Side-chain choices for a minibinder against an ArsR-type protein

How does a small helical binder cover an oily surface interspersed with charges? That is the problem posed by this site on an HTH arsR-type domain-containing protein, where leucines, methionines and aromatic rings lie among glutamates and lysines.

Target sequence: MNELENLKQLEDEFKECRPVLTAIGDETRQLIILSLSKGSYPGMRVGEISRRTNLSRPAVSHHLKILKEAKIVNVVKQGTMNFYHINNPKKSGLVLMKALFSHLEEFMVDCWKMNLDETEI

Starting binder: MSLFEVVQELKGWADLFLASSEEGEVELSEEEVEEIAKEFSKARKELLKAVEKDGLSSFDKGGIEYLKSQQ

Structure prediction before any mutation:
Amino acid sequence: MNELENLKQLEDEFKECRPVLTAIGDETRQLIILSLSKGSYPGMRVGEISRRTNLSRPAVSHHLKILKEAKIVNVVKQGTMNFYHINNPKKSGLVLMKALFSHLEEFMVDCWKMNLDETEI
Amino acid sequence: MSLFEVVQELKGWADLFLASSEEGEVELSEEEVEEIAKEFSKARKELLKAVEKDGLSSFDKGGIEYLKSQQ
């Protein structure tokens, strides 16, 4: 993949990841993610999350909306009940973020190799 | 902290969050969660600041700066 294609891919990945980076920049949302990771399918209802995190139901609902929009959590309906869980690992916003950071690391390493070849004296 | 080290920190924390979400038995205290959140937020701010200032060219410069710091 040439330099221009790598830069374009990185730019697209940044745009995709900005909601994820925003969603996980909050300490409370990180606590919710870790709590959900300990749960069993189909996940947890707002009331259970509220009790585990010691947050109000409206606060939990607000944070879940942000996490869902970032594709970090998903919801499964069973009747009138909503169960929240960490999204499928293959489609999780967290995997997108890991992919971005891995590509950035590789990009910088490639830049070093090019600069070493040019400035190695 | 160089931009390369910032990216390595962010990658490491992303791996931790993914491991905790997939394994279901990662034991973290509330103090550890708070520290993770603070360090990640700091690194995230540095990354976004660099990108907003210089775009993706930040990462060319970051690689060179890291190499110089190793000498």

All structures and binding effects here are computed predictions, not laboratory measurements. Each variant makes replacements in the working design, the best binder so far.

1. Q: Binder S20 in helix 1 shares a backbone hydrogen bond with target S37, and binder L67 in helix 3 touches target L116. Can I order S20L with L67F without worrying about losing binding?
A: Yes, predicted binding improves greatly, and both are carried forward. L20 rests against target S37, while F67 meets target V109 and W112. Added hydrophobic packing probably helps, though neither replacement is tested alone.

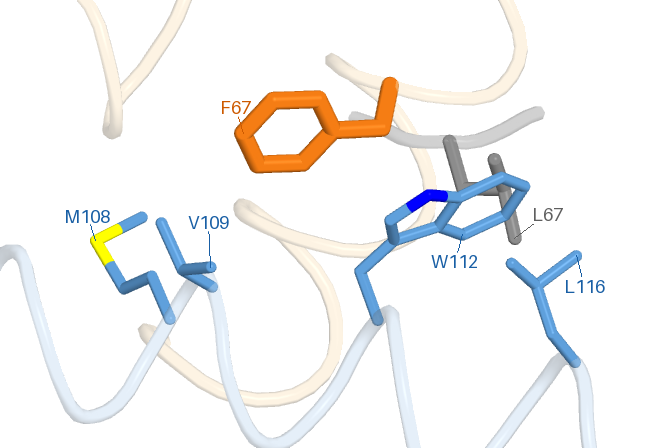
L67F, with the old side chain gray, the new one orange, and target M108, V109, W112 and L116 blue. The close-ups each come from a single predicted structure, whose polar contacts are dashed; the discussion ignores those that don't recur across predictions.

2. Q: Binder L47 in helix 2 touches target F14 and F101, and binder F59 in helix 3 touches target L104, F107 and M108. Should L47W with F59M be avoided?
A: Yes, predicted binding drops sharply, and the working design stands. No reliable bound arrangement emerges. Crowding by tryptophan or loss of the phenyl ring could be responsible.

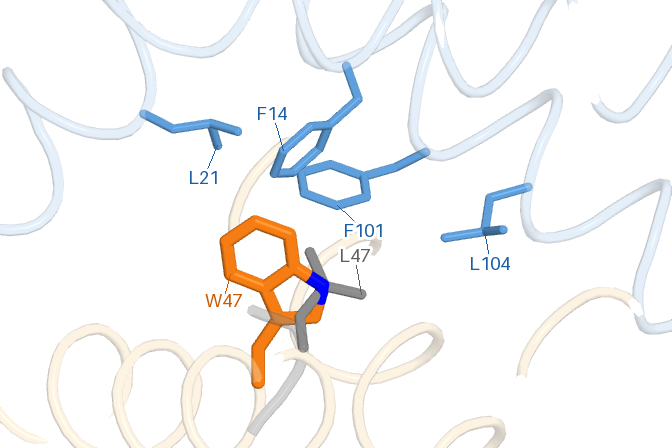
L47W beside target F14, L21, F101 and L104.

3. Q: Binder V7 in helix 1 lies against target F101, L104, E105 and M108. What word describes the effect of V7K?
A: Decline, predicted to be steep, so valine stays. The binder cannot be placed with confidence. Burying a charge among oily residues probably costs more than pairing with target E105 could repay.

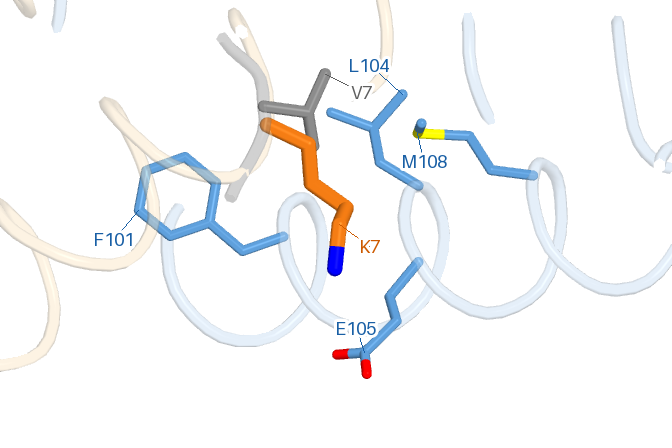
V7K among target F101, L104, E105 and M108.

4. Q: Binder L3 in helix 1 touches target M108, and binder F67 touches target V109 and W112. Is binding preserved, improved or reduced following L3V with F67N?
A: Greatly reduced in the prediction, so neither is kept. The modelled complex is too uncertain to assign contacts, but both replacements remove hydrophobic surface, a plausible cause.

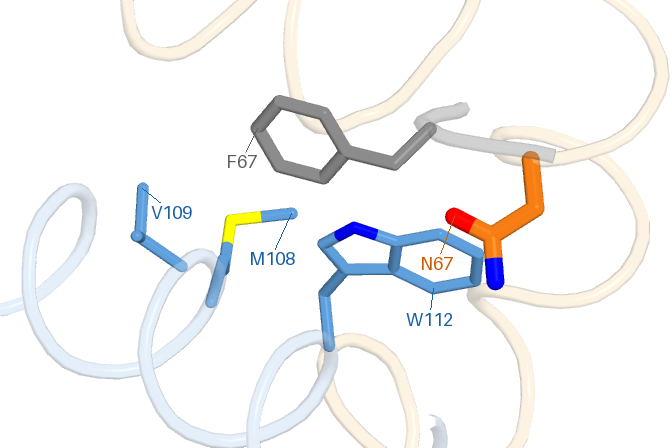
F67N, overlaid on the earlier design's pose, with target M108, V109 and W112.

5. Q: Binder D60 in helix 3 touches target F107 and C111. Is D60R likely to be harmful?
A: No, it is predicted to help and joins the working design. R60 still touches target C111 and forms a salt bridge with target E3. Offering that acid an opposite charge likely explains the gain.

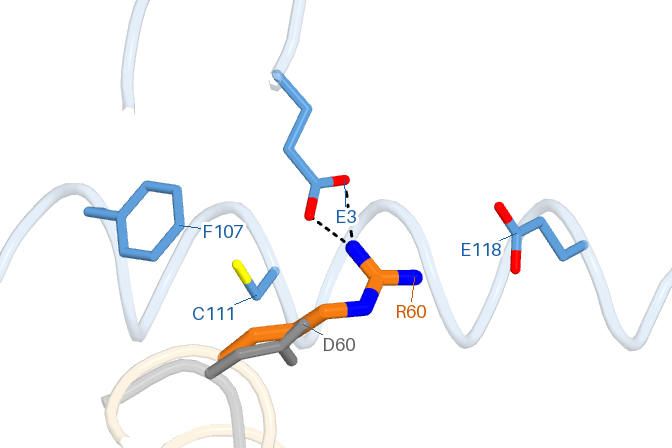
D60R near target E3, F107 and C111.

6. Q: Binder L56 in helix 3 meets target L7, L10 and E11. Can I order L56I without losing binding?
A: Yes, binding is expected to hold steady, though leucine is retained. I56 trades target E11 for F14 and F107, suggesting that this patch accepts either hydrophobic shape.

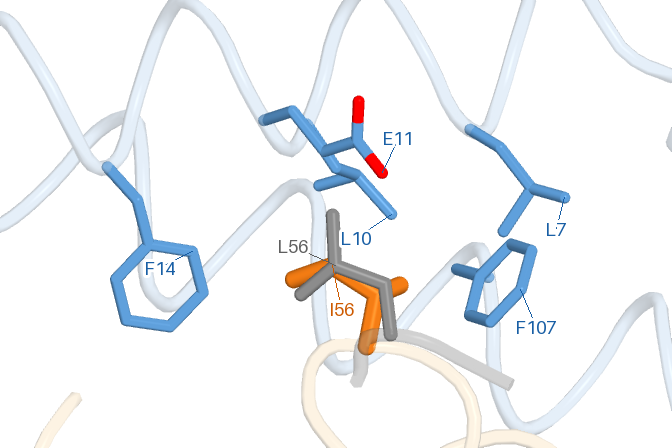
L56I with target L7, L10, E11, F14 and F107.

7. Q: Binder F17 in helix 1 contacts target I24 and L94. Should F17L be avoided?
A: Not necessarily; it is neutral in the prediction, and the working design is unchanged. L17 keeps target L94 and exchanges I24 for L34, so the ring seems dispensable.

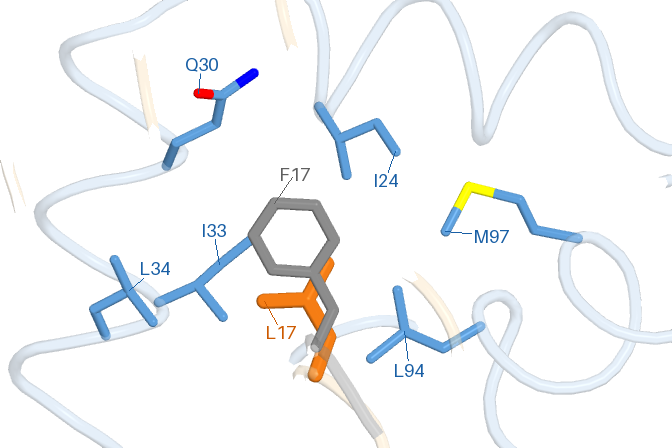
F17L among target I24, L34 and L94.

8. Q: Binder F59 sits against target L104, F107 and M108. What follows from F59W?
A: Decline, with a large predicted loss, so phenylalanine stays. W59 touches the same residues, so the contacts do not explain the result. The larger ring may fit poorly.

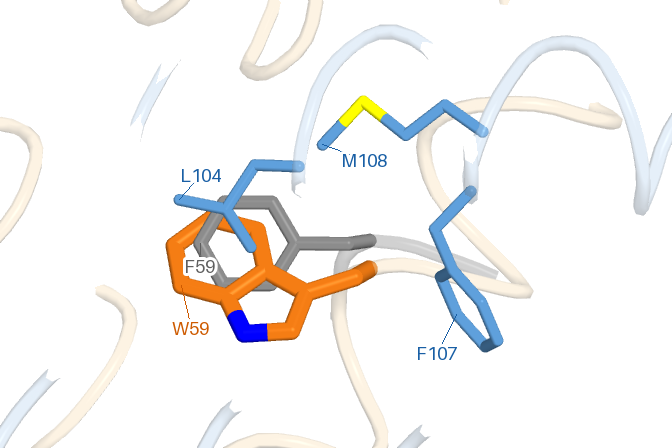
F59W beside target L104, F107 and M108.

9. Q: Binder F17 still touches target I24 and L94. Does F17V preserve, improve or reduce binding?
A: Predicted binding is preserved, and the variant is set aside. V17 reaches target I33 and L94, so even a small hydrophobic side chain appears sufficient.

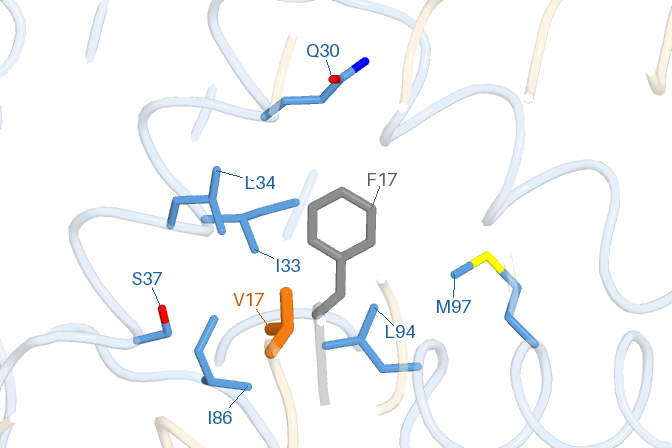
F17V near target I33, L34 and L94.

10. Q: Binder F40 in helix 2 touches target I24 and M97, while binder R60 pairs with target E3 and touches C111. Is F40W with R60N likely to be harmful?
A: Yes, modelled binding falls, and neither is adopted. W40 loses target M97, and neutral N60 loses the salt bridge. Either loss could matter.

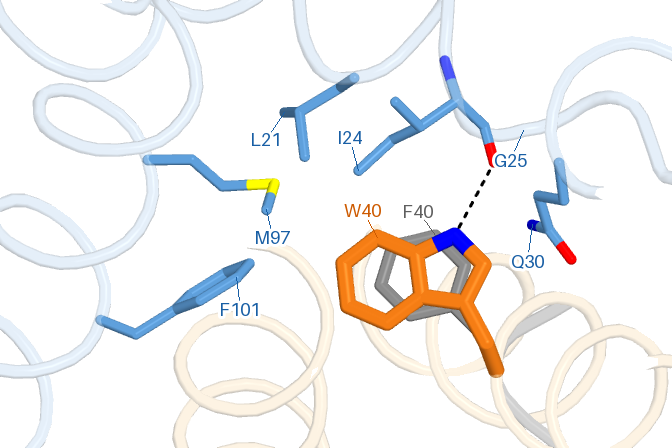
F40W with target I24, Q30 and M97.

11. Q: Binder L3 leans on target M108. Can I order L3V alone without losing binding?
A: No, predicted binding drops, so leucine remains. V3 only grazes target M108, probably because it is too short. The steeper fall in variant 4 suggests that F67N does harm of its own, although the working designs differ.

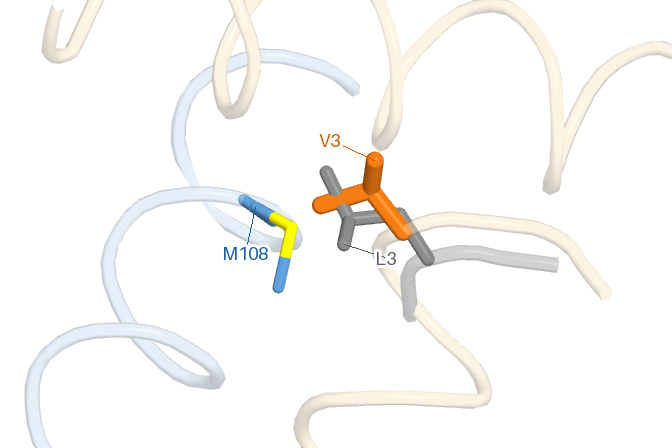
L3V beside target M108.

12. Q: Binder A14 in helix 1 touches target M97 and K98. Should A14V be avoided?
A: Not necessarily; computed binding is about the same, and alanine stays. V14 adds target L94 and F101, but binder L3, V7 and K11 lose contacts along the same helix, perhaps cancelling the benefit.

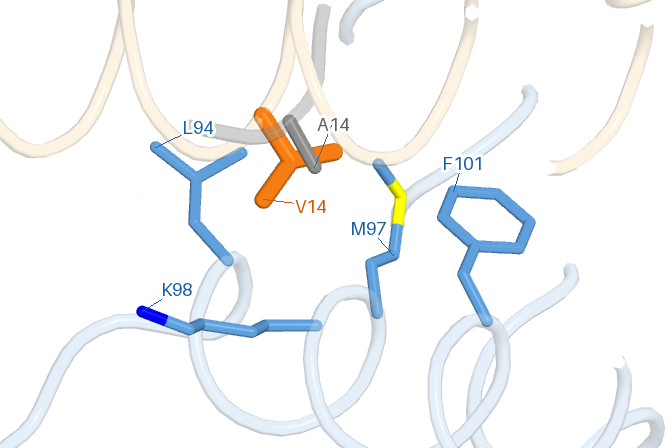
A14V among target L94, M97, K98 and F101.

13. Q: Binder F17 meets target I24 and L94, and binder V33 in helix 2 meets target Q30 and L34. What word sums up F17I with V33K?
A: Improvement, as predicted by the model, and both are kept. I17 touches target I33, L34 and L94. Binder K33 keeps target L34 and hydrogen-bonds to S35, despite the like charge of target R52 nearby. Binder W13 also settles against target I24, I33 and L94. This repacking may help, but neither replacement can take sole credit.

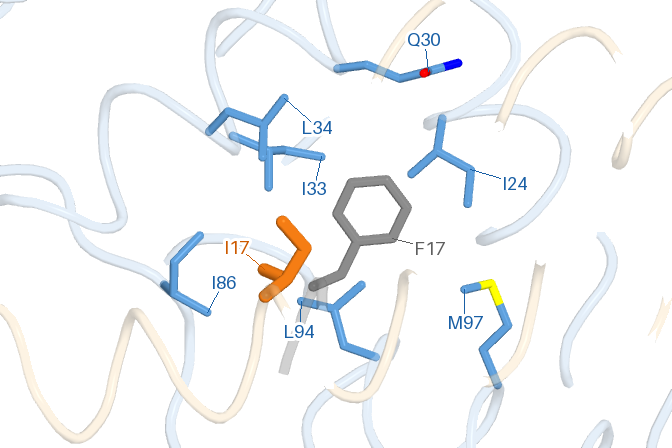
F17I with target I24, I33, L34 and L94.

14. Q: In binder helix 2, A37 touches target Q30 and L31, F40 touches target I24 and Q30, and S41 hydrogen-bonds to target Q30. Is binding preserved, improved or reduced following A37L, F40M and S41N together?
A: Improved, by prediction, and all three enter the working design. L37 lies against target Q30 and L34, while M40 and N41 keep their predecessors' partners. The group may fit more snugly around target Q30, though the individual contributions are unknown.

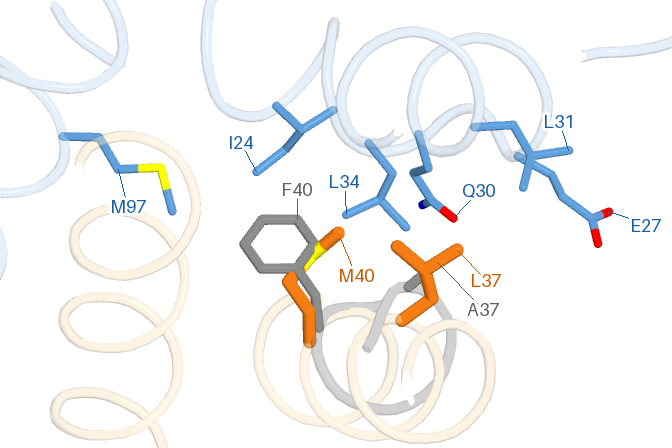
A37L and F40M near target I24, Q30, L31 and L34.

15. Q: Binder L20 rests on target S37, and binder F59 on target L104, F107 and M108. Is L20E with F59E likely to be harmful?
A: Yes, severely so in the prediction, and both are dropped. No dependable complex is modelled. A carboxylate facing the oily patch around target F107 is a likely cause, but L20E may contribute.

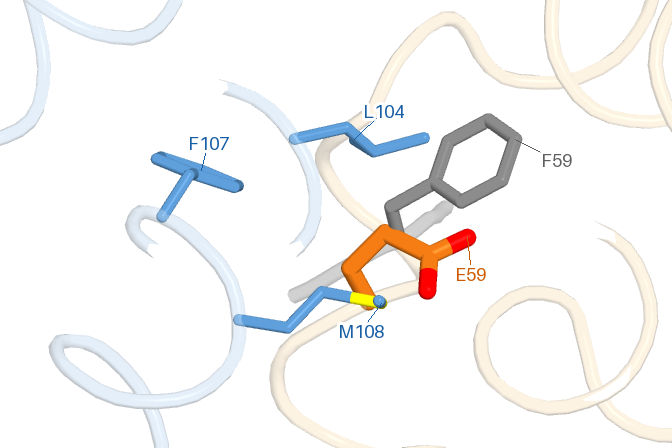
F59E beside target L104, F107 and M108.

16. Q: Binder L56 now touches target L10, E11 and F14. Can I order L56E without worrying about binding?
A: No, predicted binding falls steeply, so leucine is kept. E56 contacts only target L7, and binder Q8 loses its hydrogen bond to target E105. Unlike isoleucine, glutamate probably suits this oily patch poorly, and target E11 may repel it.

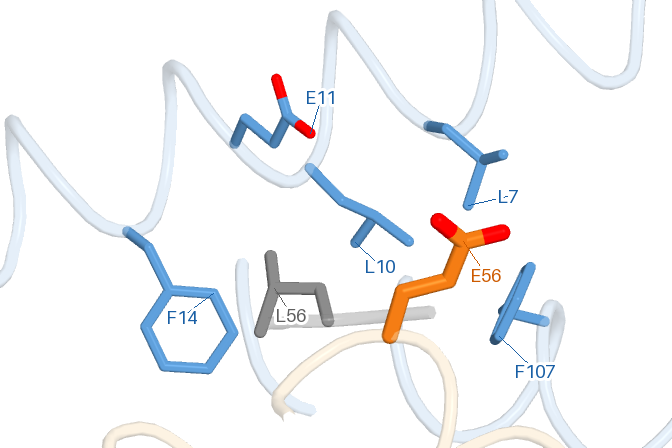
L56E among target L7, L10, E11 and F14.

Variant 14 is the best overall and is predicted to bind far better than the start. It carries F17I, S20L, V33K, A37L, F40M, S41N, D60R and L67F.

Final binder: MSLFEVVQELKGWADLILALSEEGEVELSEEEKEEILKEMNKARKELLKAVEKDGLSSFRKGGIEYFKSQQ

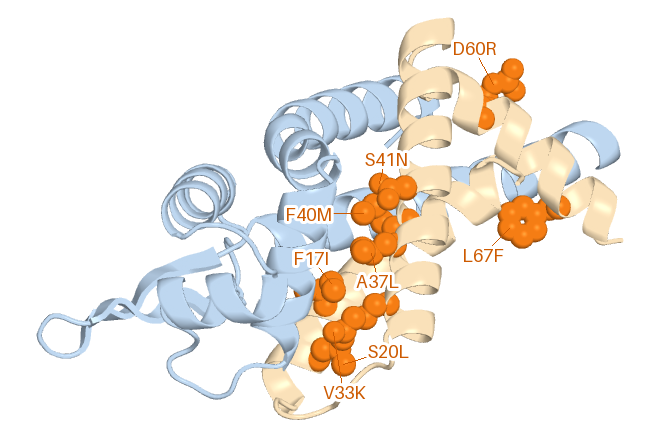
The final complex, with the target pale blue, the binder pale orange and side chains that differ from the start as orange spheres.

What does this target want? The predictions favor hydrophobic side chains of suitable size: binder V7 and F59 around target L104, binder L47 against target F14 and F101, and leucine or isoleucine at binder position 56. Leucine outperforms valine at binder position 3, whereas position 17 accepts several hydrophobic shapes and position 14 takes alanine or valine. Binder L20, K33, L37, M40, N41 and F67 are supported only as parts of combinations.

The favored model also pairs binder R60, K11 and D15 with the opposite charges of target E3, E105 and K98, respectively, and offers target Q30 a hydrogen bond from binder position 41. The predictions argue against lysine at binder position 7, glutamate at 56 and tryptophan at 59, and less directly against glutamate at 59, tryptophan at 47 and asparagine at 67.